# Editing a nanobody against an ArsR-type helix-turn-helix protein

A phenylalanine sits on a strand of the target, an HTH arsR-type domain-containing protein from Filimonas, with an isoleucine nearby and polar and charged side chains around them. The binder for this site is a nanobody, numbered sequentially along its chain rather than by an antibody scheme. All structures and outcomes here are computed, and none has been tested in the laboratory.

Target sequence: MAKKAVTPKSSNNSADSLAFNKSALKQNVLILRAIDHPLRQKLLKLIDKKKNITVKEIKAKNVIDGVIVSQHLAILRKAGLVTSEKFGRIVSYTINYATFDKAMAKFNEVSK

Starting nanobody: EVQLVESGGGLVQAGGSLRLSCVASGILIDYRILAWYRQPPGNERDWVATIAREETDYADSVKGRFTVSRDNAKNTLYLQMNSLEPEDTATYYCWDGLTKIWGQGTLVTVSS

Predicted starting complex, target first:
Amino acid sequence: MAKKAVTPKSSNNSADSLAFNKSALKQNVLILRAIDHPLRQKLLKLIDKKKNITVKEIKAKNVIDGVIVSQHLAILRKAGLVTSEKFGRIVSYTINYATFDKAMAKFNEVSK
Amino acid sequence: EVQLVESGGGLVQAGGSLRLSCVASGILIDYRILAWYRQPPGNERDWVATIAREETDYADSVKGRFTVSRDNAKNTLYLQMNSLEPEDTATYYCWDGLTKIWGQGTLVTVSS
């Protein structure tokens, strides 16, 4: 049987007593990981520049396979960095600036 | 302040045509994702058509009969409605996808 290094329940209560919010920290790590990729940074910059842009236009402006672009957009959406809306077959994306700002604000609070 | 003002509604016989206008102020429509919705009497507001920079899409019930377009010089969104049916009777609204602002609506009544 494989050994697990971590028990899932109260094994890390000291992080809560040190005023770390485990849920917010995990969310911030996921957000930063979603940003930390060259294509996703390019996609975020394109969406920010256009303010509201369709998936078709995003794919047309990239040389990379449209399936790969869609996969990276899904990563950004699941991290809450972008919001999508659908109008029939048309899907559009906008930046969720609140998510971005919250992650950066909490990072600055933890660092000295 | 963003405003959308619809006009061009009225009473028309089945088989007839109308063109609705939506004049925008406080925004330029030339890069916007804009839509038409309609609310039949006693019913929910239904999506009708969307125009983006290089795309349009339509609800199945209006495909081939309705055409959405824009005139950037007049800052106006249009809905050309042909071959009207009594089921097209509704209040028609335009909608801006970025600000999420609705117009006040224009009533279309199609008599048999």

At the start, binder I33, W47, T50 and W95 surround target F87, while binder R53, E55, D57 and K100 make polar contacts. Each variant is built from the parent sequence, the best design so far, and compared with it. All edits are in the binder.

## T50L+E55D+W95I+L98H

Is T50L+E55D+W95I+L98H a good idea or a bad idea for binding?

Result: A bad idea; predicted binding drops sharply. In the parent, binder T50 and W95 touch target F87, and binder E55 hydrogen-bonds to target T54. The variant has no reliable placement, and no single edit can be blamed.

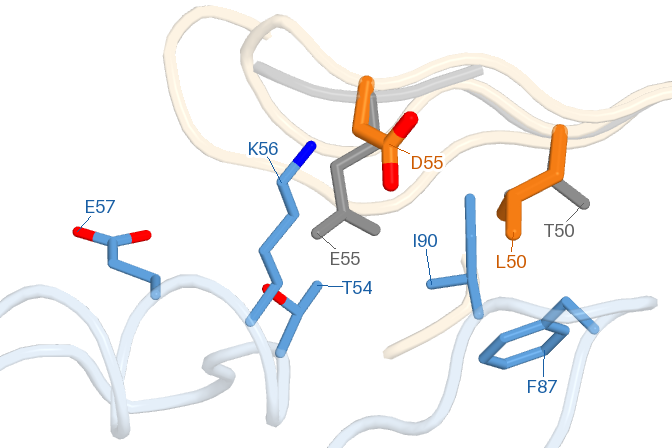
E55D and T50L are laid onto the parent's pose by target T54, K56, E57, F87 and I90, with old side chains gray, new ones orange and target residues blue. Here and below, any dashes link polar atoms that lie close in one sampled model; a bond that most other predictions lack is treated as absent in the text.

## E55Y

Judge the E55Y variant: does binding drop?

Result: Yes, it is predicted to drop. This CDR2 glutamate hydrogen-bonds to target T54 and lies against target K56 and I90. Tyrosine leaves the pose uncertain, perhaps because its ring cannot reproduce that polar fit.

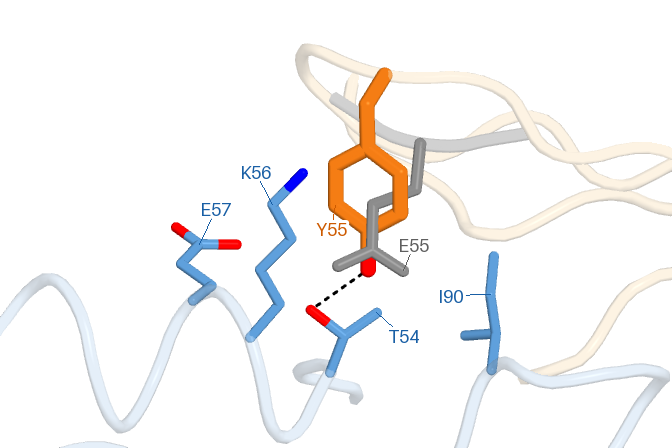
E55Y is shown with target T54, K56, E57 and I90.

## L98P

Does L98P make this nanobody a better binder?

Result: No, a worse one in the prediction. The CDR3 leucine only grazes target K51 and N52, yet with proline the docking becomes unreliable. Proline restricts the backbone and may distort the loop.

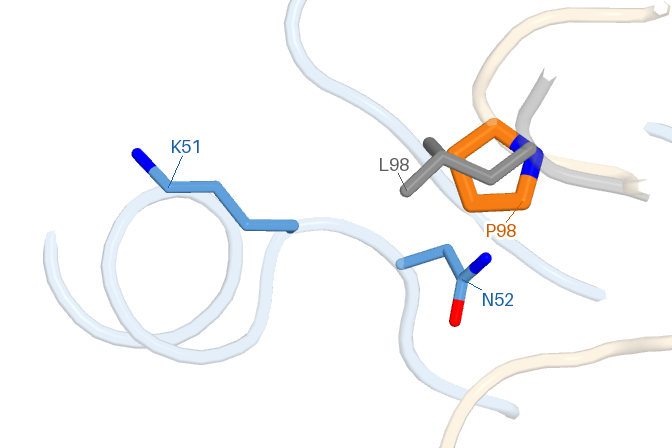
L98P is shown with target K51 and N52.

## I29V

Is I29V good or bad for binding?

Result: Neither, really. Predicted binding holds steady. Neither side chain makes lasting contact with the target from this CDR1 position, and the parent stays.

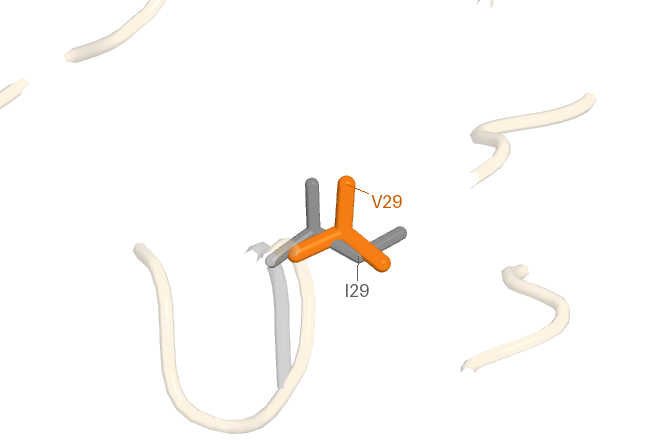
I29V is shown with no target residue close enough to draw.

## E54I

Judge the E54I variant: does binding drop?

Result: No, predicted binding climbs. The CDR2 glutamate has no stable partner, whereas isoleucine rests against target K56 and E57, and binder R53 gains packing against target E57. Added nonpolar contact and less negative charge near a target glutamate may both help. E54I is carried forward.

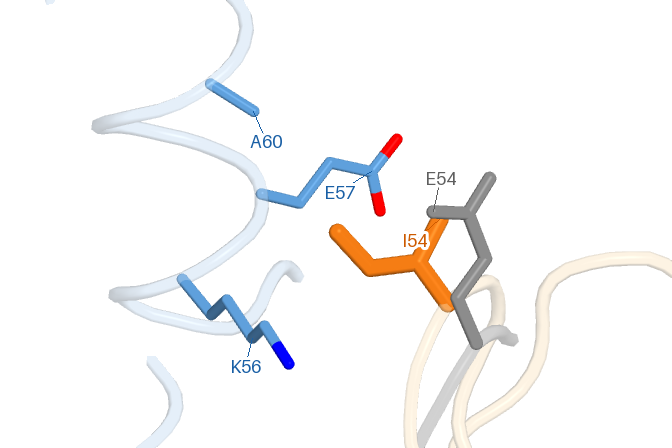
E54I is shown with target K56, E57 and A60.

## D57G

Does D57G make a better binder?

Result: Yes, it is predicted to. The CDR2 aspartate touches target R89 and I90 and hydrogen-bonds to that arginine's backbone, while glycine merely brushes target I90. Binder W95 gains contact with target E85, and binder T50 loses target I90.

Giving up contacts may pay because it relieves crowding, or because binder K63 no longer sits near the like-charged target R89. D57G joins the parent sequence.

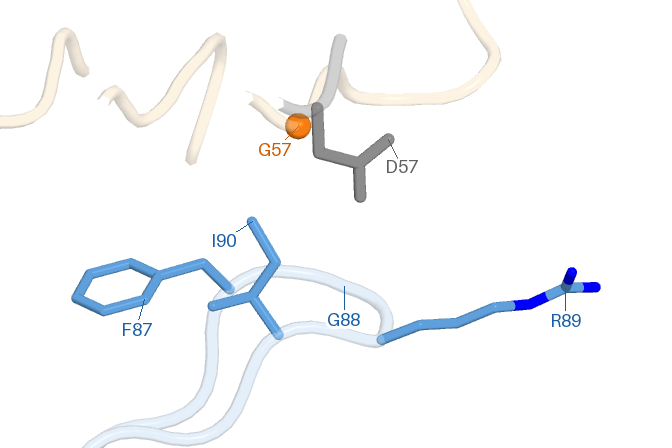
D57G is shown with target F87, G88, R89 and I90.

## T56R

T56R: good idea or bad idea?

Result: Neither; modelled binding stays about level. Threonine and arginine both just skim target I90 from CDR2, and the new charge finds no partner. The edit is not kept.

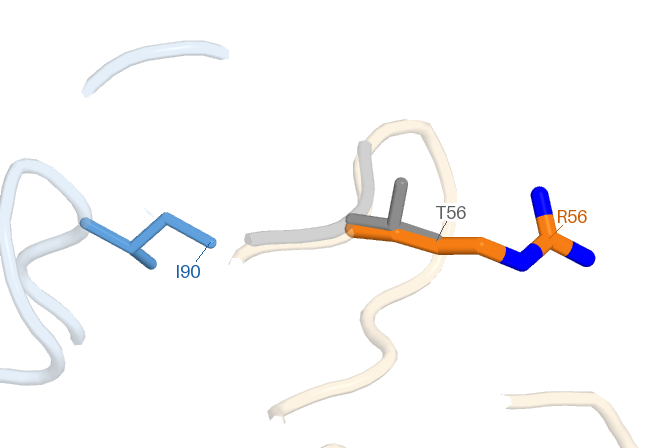
T56R is shown with target I90.

## T56I

Judge T56I: does binding weaken?

Result: No, it is expected to hold steady. Isoleucine also hardly reaches target I90. With polar, charged and nonpolar residues faring alike, this position appears peripheral, and threonine stays.

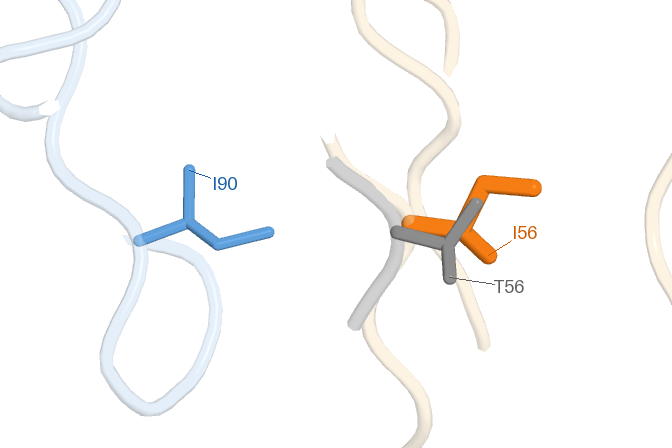
T56I is shown with target I90.

## G97N

Does G97N improve the binder?

Result: No, it is about the same in the prediction. The CDR3 glycine's backbone hydrogen bond to target N52 gives way to an asparagine that bonds to target S92 and touches target F87. Binder I33 gains a backbone bond to target N52, and binder T50 regains target I90. New contacts need not mean a net gain, and glycine stays.

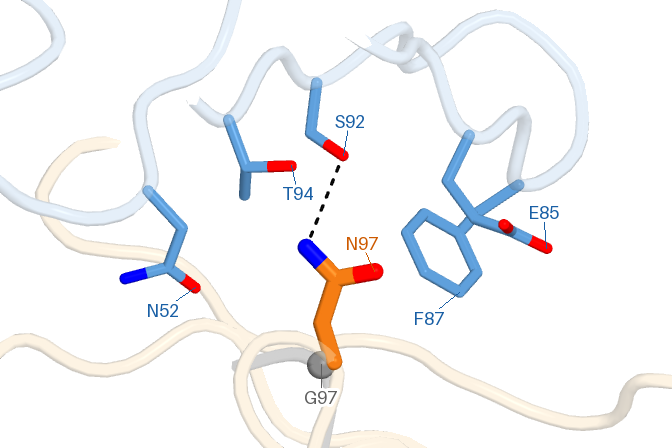
G97N is shown with target N52, E85, F87, S92 and T94.

## I33L

Is I33L a good idea or a bad one?

Result: A bad one; computed binding falls. The CDR1 isoleucine touches target N52, I53, T54 and F87, but leucine keeps only target N52 and F87. Since the two are isomers, the position of the branch probably matters.

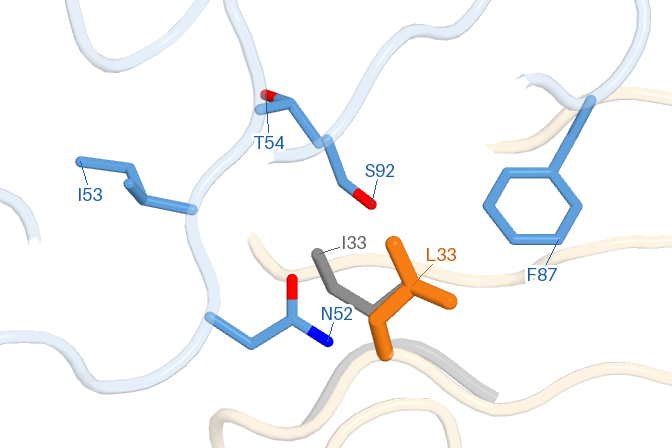
I33L is shown with target N52, I53, T54, F87 and S92.

## A35G+T50R+G97L+L98M

Judge A35G+T50R+G97L+L98M: does binding drop?

Result: Yes, predicted binding drops steeply. In the parent, binder T50 meets target F87, binder A35 grazes it, and binder G97 and L98 engage target N52 and K51, respectively. The variant finds no dependable pose. Arginine may crowd the phenylalanine, but its effect is not isolated.

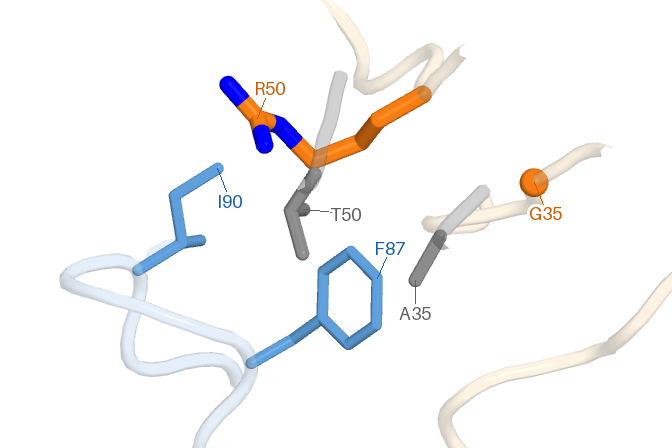
T50R and A35G are shown with target F87 and I90.

## I33T+T50R+I54M+L98I

Does I33T+T50R+I54M+L98I make a better binder?

Result: No, a far worse one by prediction. All four replaced residues touch the target, with binder I33 and T50 both against target F87. More polar neighbours may suit that ring poorly, though the pose is too uncertain to tell.

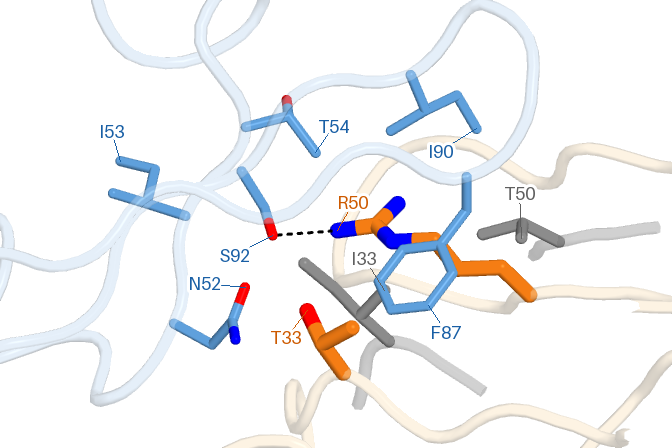
I33T and T50R are shown with target N52, I53, T54, F87, I90 and S92.

## A35V+E55F+G97R+K100G

Is A35V+E55F+G97R+K100G good or bad for binding?

Result: Bad; expected binding falls a long way. No trustworthy pose emerges. Phenylalanine cannot make binder E55's hydrogen bond to target T54, which echoes E55Y, but the other edits, beside target F87, N52 and E85, may also contribute.

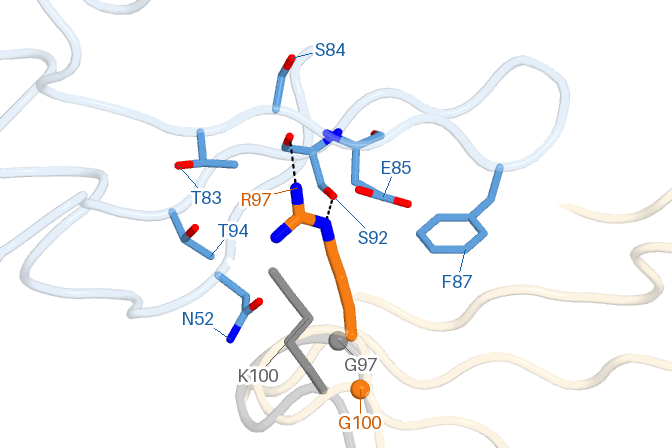
G97R and K100G are shown with target N52, T83, S84, E85, F87, S92 and T94.

## A35L

Judge A35L: does binding fall?

Result: Yes, modelled binding falls. Leucine presses on target F87, which the CDR1 alanine scarcely reaches, but binder W47 and T50 lose their packing on that residue, and binder I33 loses target I53.

Binder T50 instead bonds to the backbone of target F87 and touches target I90, and binder D60 pairs with target R89. Leucine seems to displace its neighbours at a cost these gains do not cover.

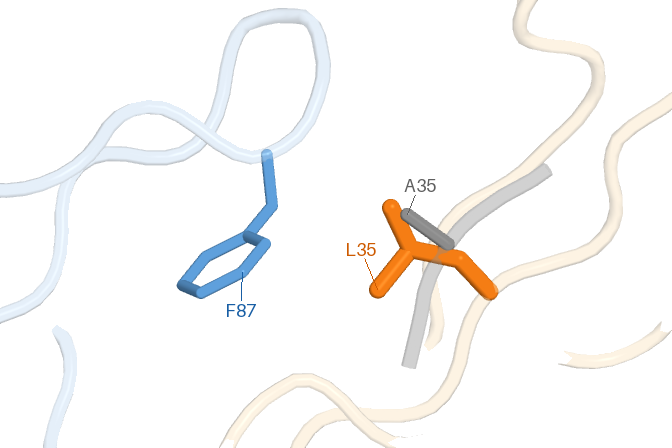
A35L is shown with target F87.

## Y31E+A35I+Y58S+W95R

Does Y31E+A35I+Y58S+W95R make a better binder?

Result: Yes, predicted affinity rises. In CDR3, tryptophan's packing against target E85 and F87 is replaced by an arginine salt bridge to target E85. Binder I35 now rests on target F87, binder I33 leaves it, and binder T50 regains target I90. Binder positions 31 and 58 make no lasting contact before or after.

Removing tryptophan may make room for isoleucine, or isoleucine may fit where leucine does not, but no edit can be credited alone. All four are carried forward.

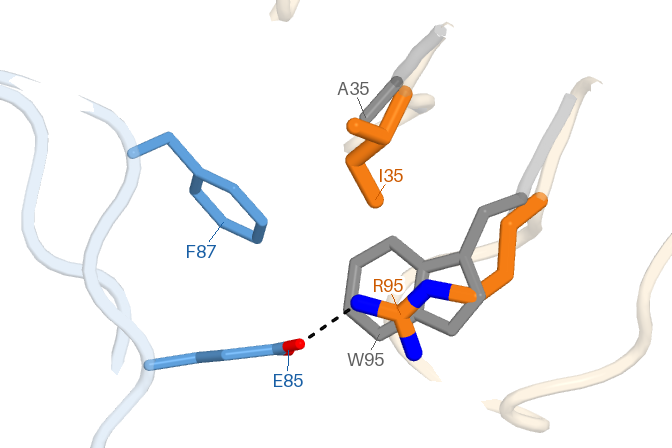
W95R and A35I are shown with target E85 and F87.

## G57F

G57F: good idea or bad idea?

Result: Bad idea; predicted binding drops greatly. Phenylalanine lies against target R89 and I90, where glycine makes only glancing contact with the latter, and binder I33 gains target T54. These contacts do not explain the loss, but glycine also outperforms aspartate here, suggesting a need for space or backbone flexibility.

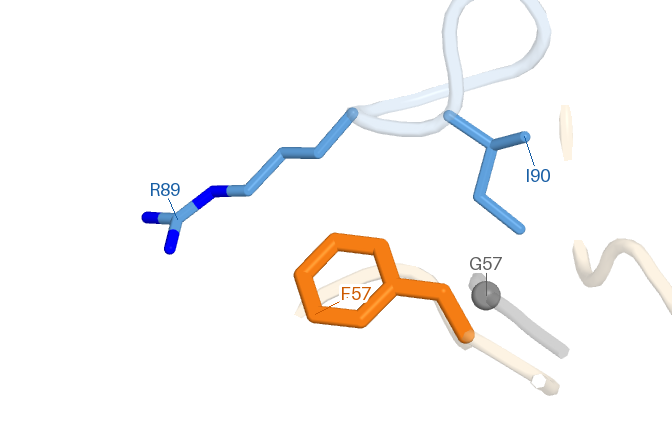
G57F is shown with target R89 and I90.

## E55H

Judge E55H: does binding drop?

Result: Yes, computed binding drops. Histidine keeps the packing against target T54, K56 and I90 but loses the hydrogen bond to target T54. Binder I33 gains contact with that threonine, and binder R53 bonds to the backbone of target K50, without making up the difference. Taken with E55Y, this suggests that the glutamate's hydrogen bond or charge matters.

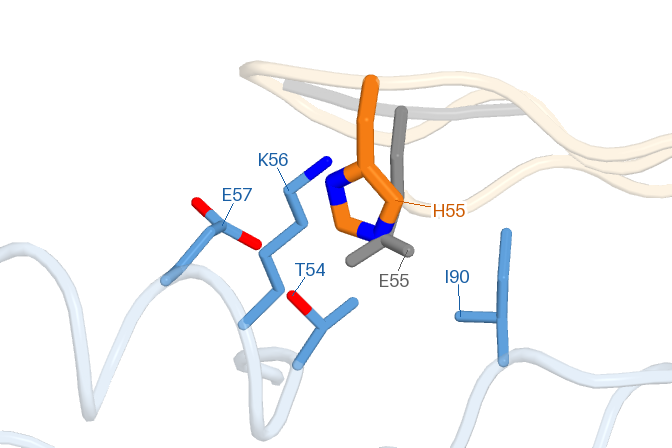
E55H is shown with target T54, K56, E57 and I90.

## The resulting design

The best design carries Y31E+A35I+E54I+D57G+Y58S+W95R. It is predicted to bind far better than the start, with a confidently modelled interface.

Final sequence: EVQLVESGGGLVQAGGSLRLSCVASGILIDERILIWYRQPPGNERDWVATIARIETGSADSVKGRFTVSRDNAKNTLYLQMNSLEPEDTATYYCRDGLTKIWGQGTLVTVSS

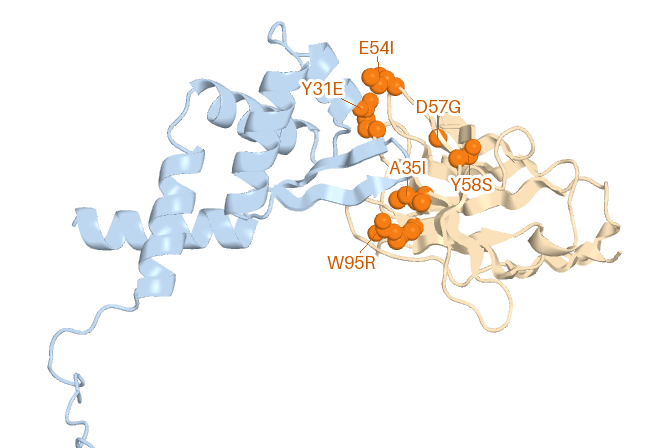
The final complex has the target in pale blue, the binder in pale orange and side chains that differ from the start as orange spheres.

## What this target wants

The predictions favor a snug, uncharged cradle for target F87, built from binder I35, W47 and T50, with binder I33 alongside on target N52 and I53. Around it, they favor complementary charge: binder R53 facing target E57, and binder R95 and K100 facing target E85, although none of these is tested alone. In CDR3, binder G97 and L98 hold the edge at target K51 and N52.

In CDR2, single edits support isoleucine at 54 against target K56 and E57, glutamate at 55 to hydrogen-bond with target T54, and glycine at 57. Binder positions 29 and 56 tolerate the edits tried.

The predictions disfavor rings at binder position 55, bulk at 57, proline at 98 and leucine at 33 or 35. Arginine at 50 is suspect, though it appears only in combinations. Throughout, a well-fitting side chain seems to count for more than extra contact.